User: What surface does this nanobody cover on its target, an archease domain-containing protein from an Acidobacteriota bacterium?

Target: MYQFFDHTGEELFDSEAQALTDTLTDRTAVREVEQAAVSLQASSLEDLLVEWLNELVYRFEVHQWLTAGTALKIAGDTAGWRLDGTIAGERFDPARHPARVLVKSATYHGLSVTETPDGWRARIIFDI

Starting nanobody: QVQLQESGGGLVQAGGSLRLSCAASGRTDSINMMAWFRQTPGKEREFVAAIVFNLDVTLYADSVKGRLTISRGNAKNTVSLQMNVLKPDDTAVYYCAAGRRSRPDEMDYWGQGTQVTVSS

A model of the two together, with the target as the first chain:
């Protein structure tokens, strides 16, 4: 019997933020001790996802912010998509957070969605 | 080259439920998004809910979150809208739409619409 997973846009965006953090450092070492607001919009959902990940890259590069958790709301209207919410995390601390790979940007190239036994997977390419 | 056929509209009492269905036929291989919109007389058409196929996610307007659920139907190229705890404000013509891109402002194909009327 086929079991369908319920995947919202918020779930996808949270998963991609976790993947970005794990690319930058050991995401399990990142604490949720600070919160910050986030607000983005785009005409297409794919563009919104790229803007989302590039916003997190920007916050890492400029403010040394590492994202551990998210509380997001993604809503549509006739003009497009909006993302509003909070991110929880902390500043990068070289004593606790191993540096892994520098990420310059996220790109839309190679974006794909694959159904697996555990649910759906999306892939995006980080430019490093 | 894509035809959309809505079904499931009708009259329902407030607090009730209704399930809309939309079937796409024709050359559907390029469709990336199917969505529901609604319109009341004198107002602009508003986005309700969508499935974006390449990301396999559902998205909603703020006004309908928690009450309306879009899902894939049993048949290929079918989507449905489960509408629960209906209010008189949900009275509208509901349109199915399909697009090659995930842009609500660029839907390529539209159905004829189905009337949903919620009585108090």

Advisor: It covers the helical target residues Leu12, Leu45 and Glu46, nearby loops, and strands bearing Trp81 and Trp120. Numbering is sequential along each chain. Structures and effects here all come from computation, not measurement.

User: What does methionine in place of the binder's Ser102 do?

Advisor: This CDR3 serine hydrogen-bonds to the target's Leu45 backbone, Glu46 and Trp81. Predicted affinity falls sharply. No credible pose emerges, perhaps because methionine is longer and lacks the hydroxyl.

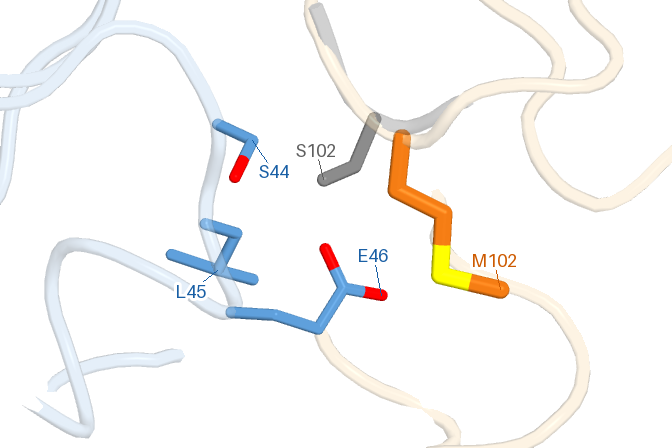
Methionine in place of Ser102, overlaid on the starting pose near Leu45 and Glu46, with the old side chain gray, the new orange and target residues blue. Each close-up shows one of several predicted models, with close polar atoms joined by dashes; the description keeps to bonds found in a majority of the models.

User: And tyrosine in place of Ser102?

Advisor: Against the same serine network, the predicted effect is strongly negative. The binding mode is uncertain; tyrosine's ring probably holds its hydroxyl too far out to substitute.

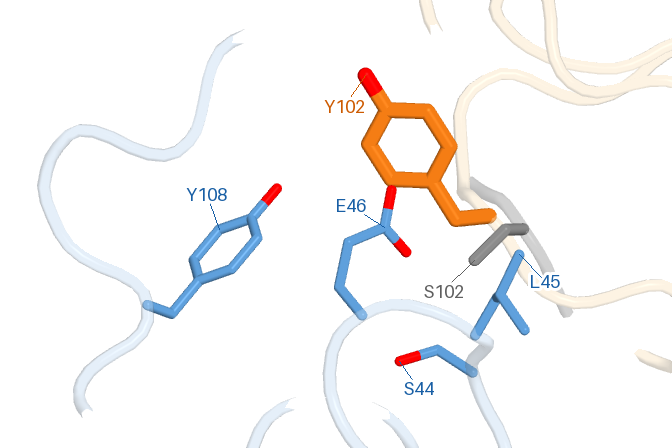
Tyrosine in place of Ser102, overlaid on the starting pose near target Leu45, Glu46 and Tyr108.

User: How about threonine in place of Met34 with glycine in place of Asp105?

Advisor: Met34 in CDR1 has no stable target contact, while Asp105 in CDR3 makes a backbone hydrogen bond with the target's Thr78. Predicted affinity is higher, so this mutant becomes the reference, the best design so far. Thr34 also lacks steady contact, and Gly105 only grazes target Asp77 and Thr78. The contacts don't explain the gain, and neither substitution can be credited alone.

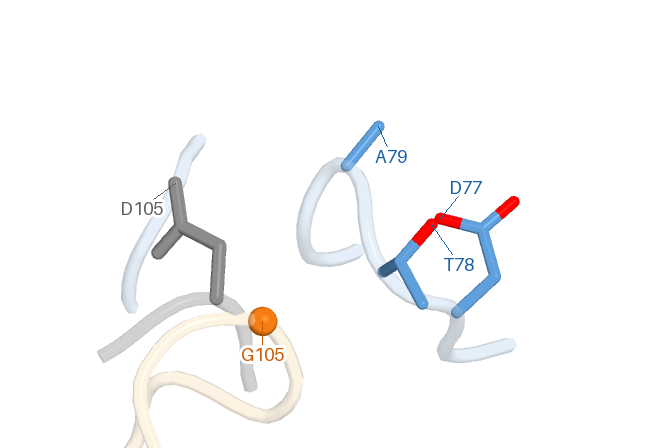
Glycine in place of Asp105, beside target Asp77, Thr78 and Ala79.

User: What about leucine in place of Phe53?

Advisor: This CDR2 phenylalanine makes no lasting contact with the target. The substitution is predicted to impair binding. Leucine brushes the target's Tyr2, and the binder's Leu59 leaves Gly9 while other contacts form, so the cause is unclear.

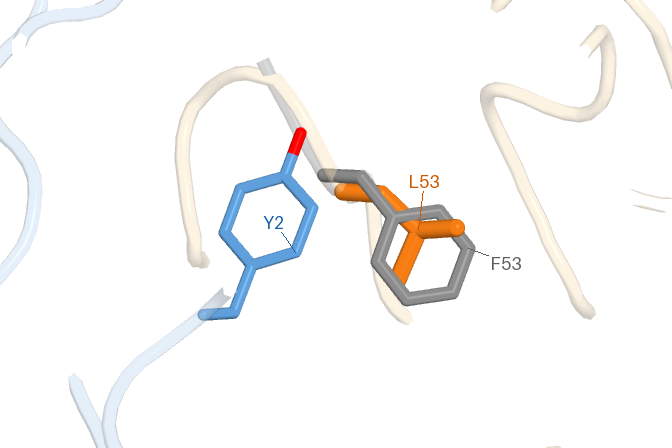
Leucine in place of Phe53, near target Tyr2.

User: Isoleucine in place of Leu55?

Advisor: Leu55 in CDR2 rests against the target's Leu12, Leu45 and Glu46. Predicted affinity is much lower. Isoleucine keeps only Leu45, and the binder's Asn32 loses its bond to Glu46. Branching nearer the backbone apparently suits this hydrophobic patch poorly.

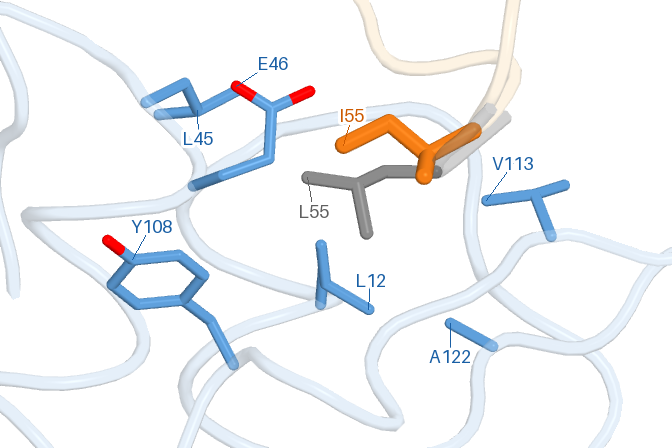
Isoleucine in place of Leu55, with target Leu12, Leu45 and Glu46.

User: What happens with isoleucine in place of both Met33 and Thr58?

Advisor: Met33 in CDR1 lies against target Trp81, and Thr58 in CDR2 pairs its backbone with target His7 and Gly9. The predicted effect is negative. Those contacts persist, and Ile58 adds packing against Asp6 and Thr8. A greasy group may suit those polar neighbors poorly, but either substitution could be responsible.

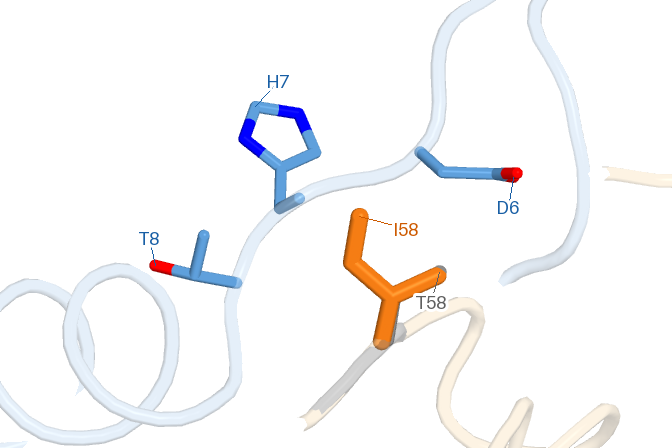
Isoleucine in place of Thr58, alongside target Asp6, His7 and Thr8.

User: And isoleucine in place of Val57?

Advisor: This CDR2 valine nestles against the target's His7, Thr8, Gly9 and Leu12. Predicted affinity falls steeply. Isoleucine keeps all four and reaches Leu45, while the binder's Leu55 loses contact with Glu46. The extra carbon may crowd an already filled space.

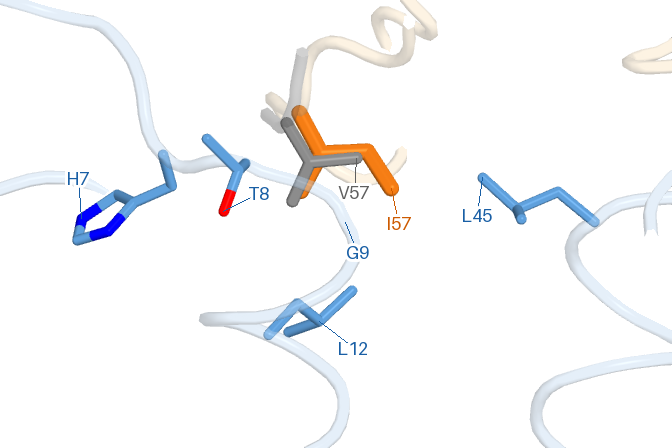
Isoleucine in place of Val57, among target His7, Thr8, Gly9, Leu12 and Leu45.

User: Serine in place of Asn54?

Advisor: In the reference, this CDR2 asparagine hydrogen-bonds to target Glu46 and Tyr108. Predicted affinity rises, and the serine is carried forward. It keeps only the Glu46 bond, suggesting that a compact donor fits beside that carboxylate more comfortably.

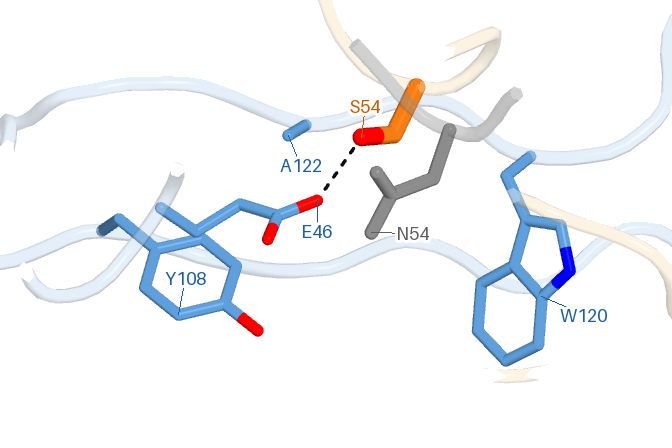
Serine in place of Asn54, near target Glu46 and Tyr108.

User: What does proline in place of Ser102 do?

Advisor: The serine still bonds to target Leu45, Glu46 and Trp81. Proline is predicted to impair binding severely. No reliable pose results, plausibly because proline has neither a hydroxyl nor a backbone NH to donate.

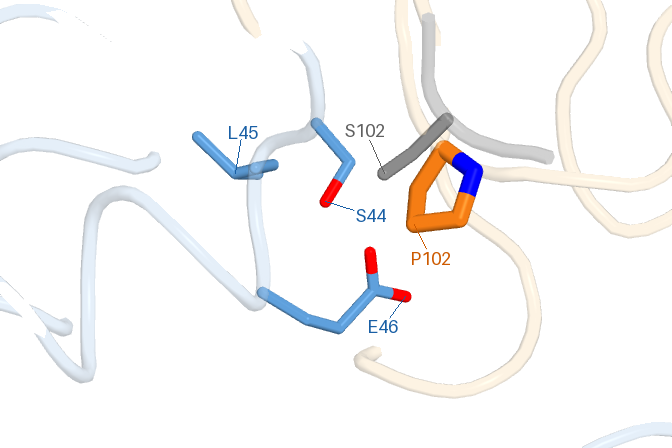
Proline in place of Ser102, overlaid on the reference pose near target Ser44, Leu45 and Glu46.

User: And methionine in place of Asn32 with threonine in place of Ser102?

Advisor: Asn32 in CDR1 hydrogen-bonds to target Glu46, as does Ser102 alongside its bonds to Leu45 and Trp81. Predicted affinity is lower. Threonine preserves the serine's network and presses against Glu46, while Met32 trades its bond for contact with target Trp120. The lost bond or the added methyl could be the cost.

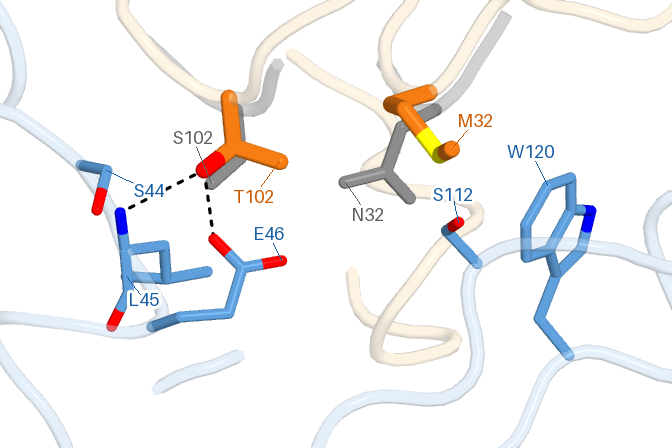
Threonine in place of Ser102 and methionine in place of Asn32, with target Leu45, Glu46 and Trp120.

User: Tyrosine in place of Thr58?

Advisor: Thr58 pairs with the target backbone at His7 and Gly9, and in this reference also makes a side-chain bond to the His7 backbone. The predicted effect is negative. Tyrosine retains the pairing and leans on target Asp6 but loses the extra bond. As the isoleucine mutant hints, a small polar residue may fit better.

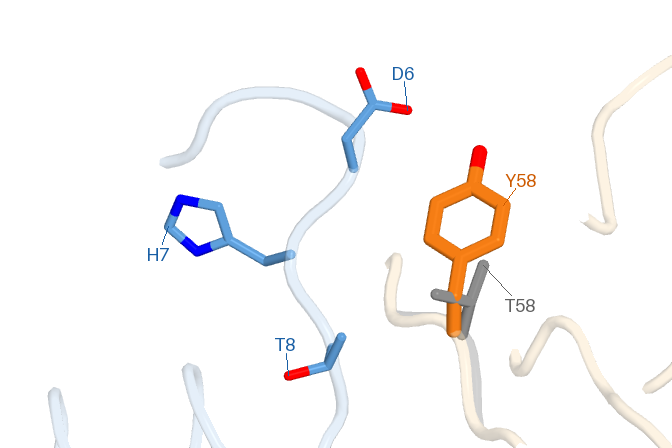
Tyrosine in place of Thr58, beside target Asp6, His7 and Thr8.

User: How about threonine in place of Ser54 with glutamate in place of Gly105?

Advisor: Ser54 bonds to target Glu46, and Gly105 skims Asp77 and Thr78. Predicted affinity falls a long way. The nanobody shifts its pose, with Thr54 still bonded to Glu46 and Glu105 lightly touching target Ser43, Thr78 and Ala79. Added bulk at either position, or the new charge, might be responsible.

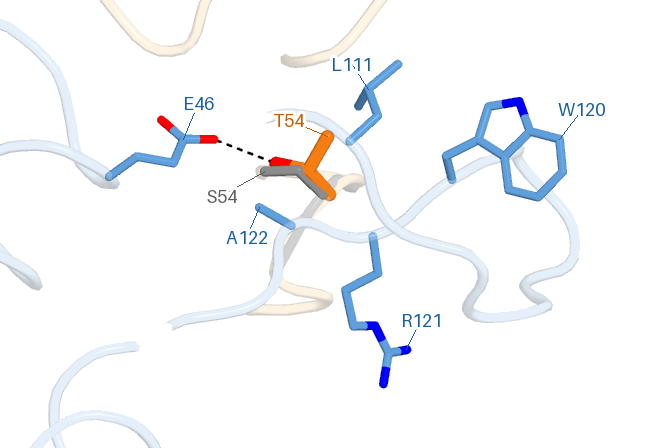
Threonine in place of Ser54, near target Glu46, Leu111 and Trp120.

User: Serine in place of Pro104?

Advisor: This CDR3 proline sits against the target's Gly80 and Trp81. Predicted affinity is far lower. The mutant has no dependable pose; proline likely supplies both loop rigidity and a nonpolar face for the tryptophan.

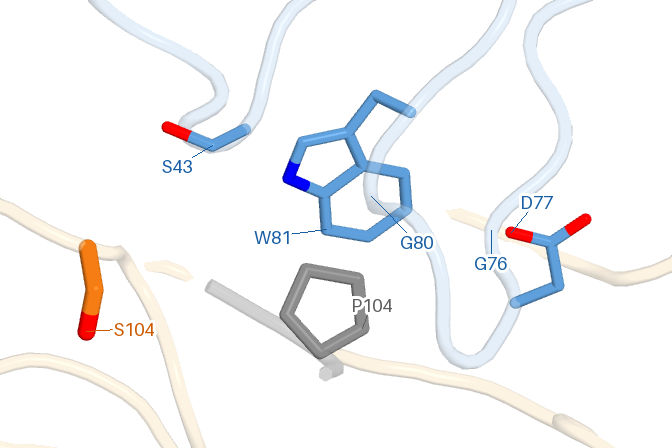
Serine in place of Pro104, overlaid on the reference pose near target Gly80 and Trp81.

User: Histidine in place of Arg103?

Advisor: Arg103 in CDR3 lies along target Ser43 and Ser44. Histidine is predicted to improve binding and joins the reference. It contacts Ser43 and Ala79, while the binder's Arg101 gains a hydrogen bond to Ser43 and Pro104 reaches Gly76. The compact ring may let CDR3 settle between these target segments.

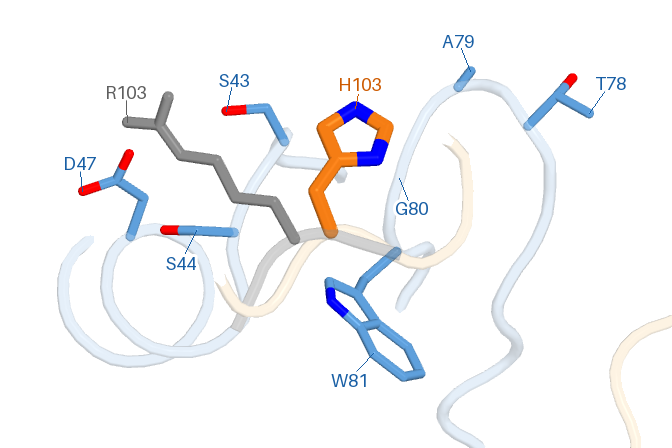
Histidine in place of Arg103, with target Ser43, Ser44 and Ala79.

User: And tryptophan in place of Ser54 with glutamine in place of Ser102?

Advisor: Both serines bond to target Glu46; Ser54 also touches Leu111, and Ser102 holds Leu45 and Trp81. The predicted effect is heavily negative. No convincing pose appears. Crowding around Glu46 seems likely, though the substitutions cannot be separated.

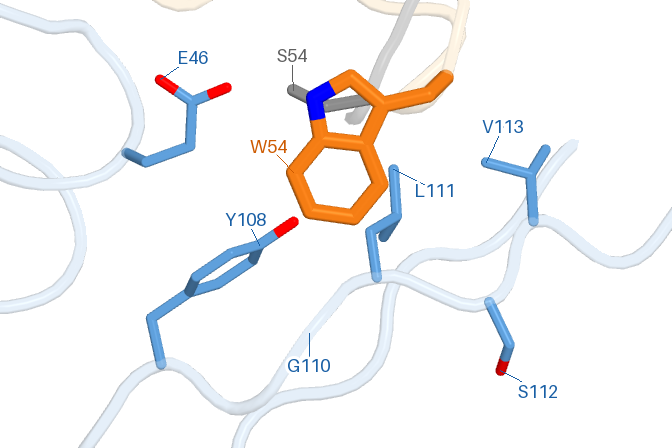
Tryptophan in place of Ser54, overlaid on the reference pose near target Glu46, Tyr108 and Leu111.

User: Which design comes out best?

Advisor: The one carrying Thr34, Ser54, His103 and Gly105. Its predicted affinity is far higher than the starting nanobody's, and its interface is modelled with confidence.

Final nanobody: QVQLQESGGGLVQAGGSLRLSCAASGRTDSINMTAWFRQTPGKEREFVAAIVFSLDVTLYADSVKGRLTISRGNAKNTVSLQMNVLKPDDTAVYYCAAGRRSHPGEMDYWGQGTQVTVSS

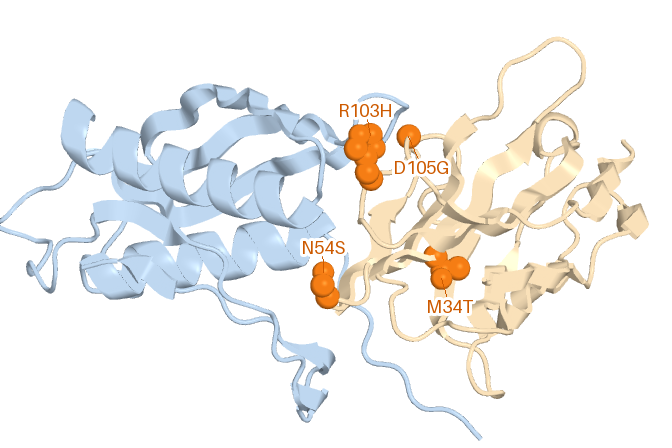
The final complex, target pale blue and binder pale orange, with side chains that differ from the start as orange spheres.

User: So what does this target want from a binder?

Advisor: The predictions favor small hydrogen-bond donors around target Glu46: the binder's Ser54 and especially Ser102, supported by Asn32. They favor closely fitting nonpolar side chains, with Leu55 and Val57 against target Leu12 and its neighbors, and Pro104 against Trp81. Threonine suits binder position 58, whose backbone pairs with target His7 and Gly9, and histidine suits 103 beside target Ser43. The binder's Asp62 and Lys65 add framework salt bridges to target Lys73 and Glu10.

The predictions argue against bulk or proline at binder position 102, isoleucine at 55 or 57, and losing Phe53 or Pro104. Larger residues at 54 and 105 also look unpromising, though that evidence comes mostly from paired substitutions.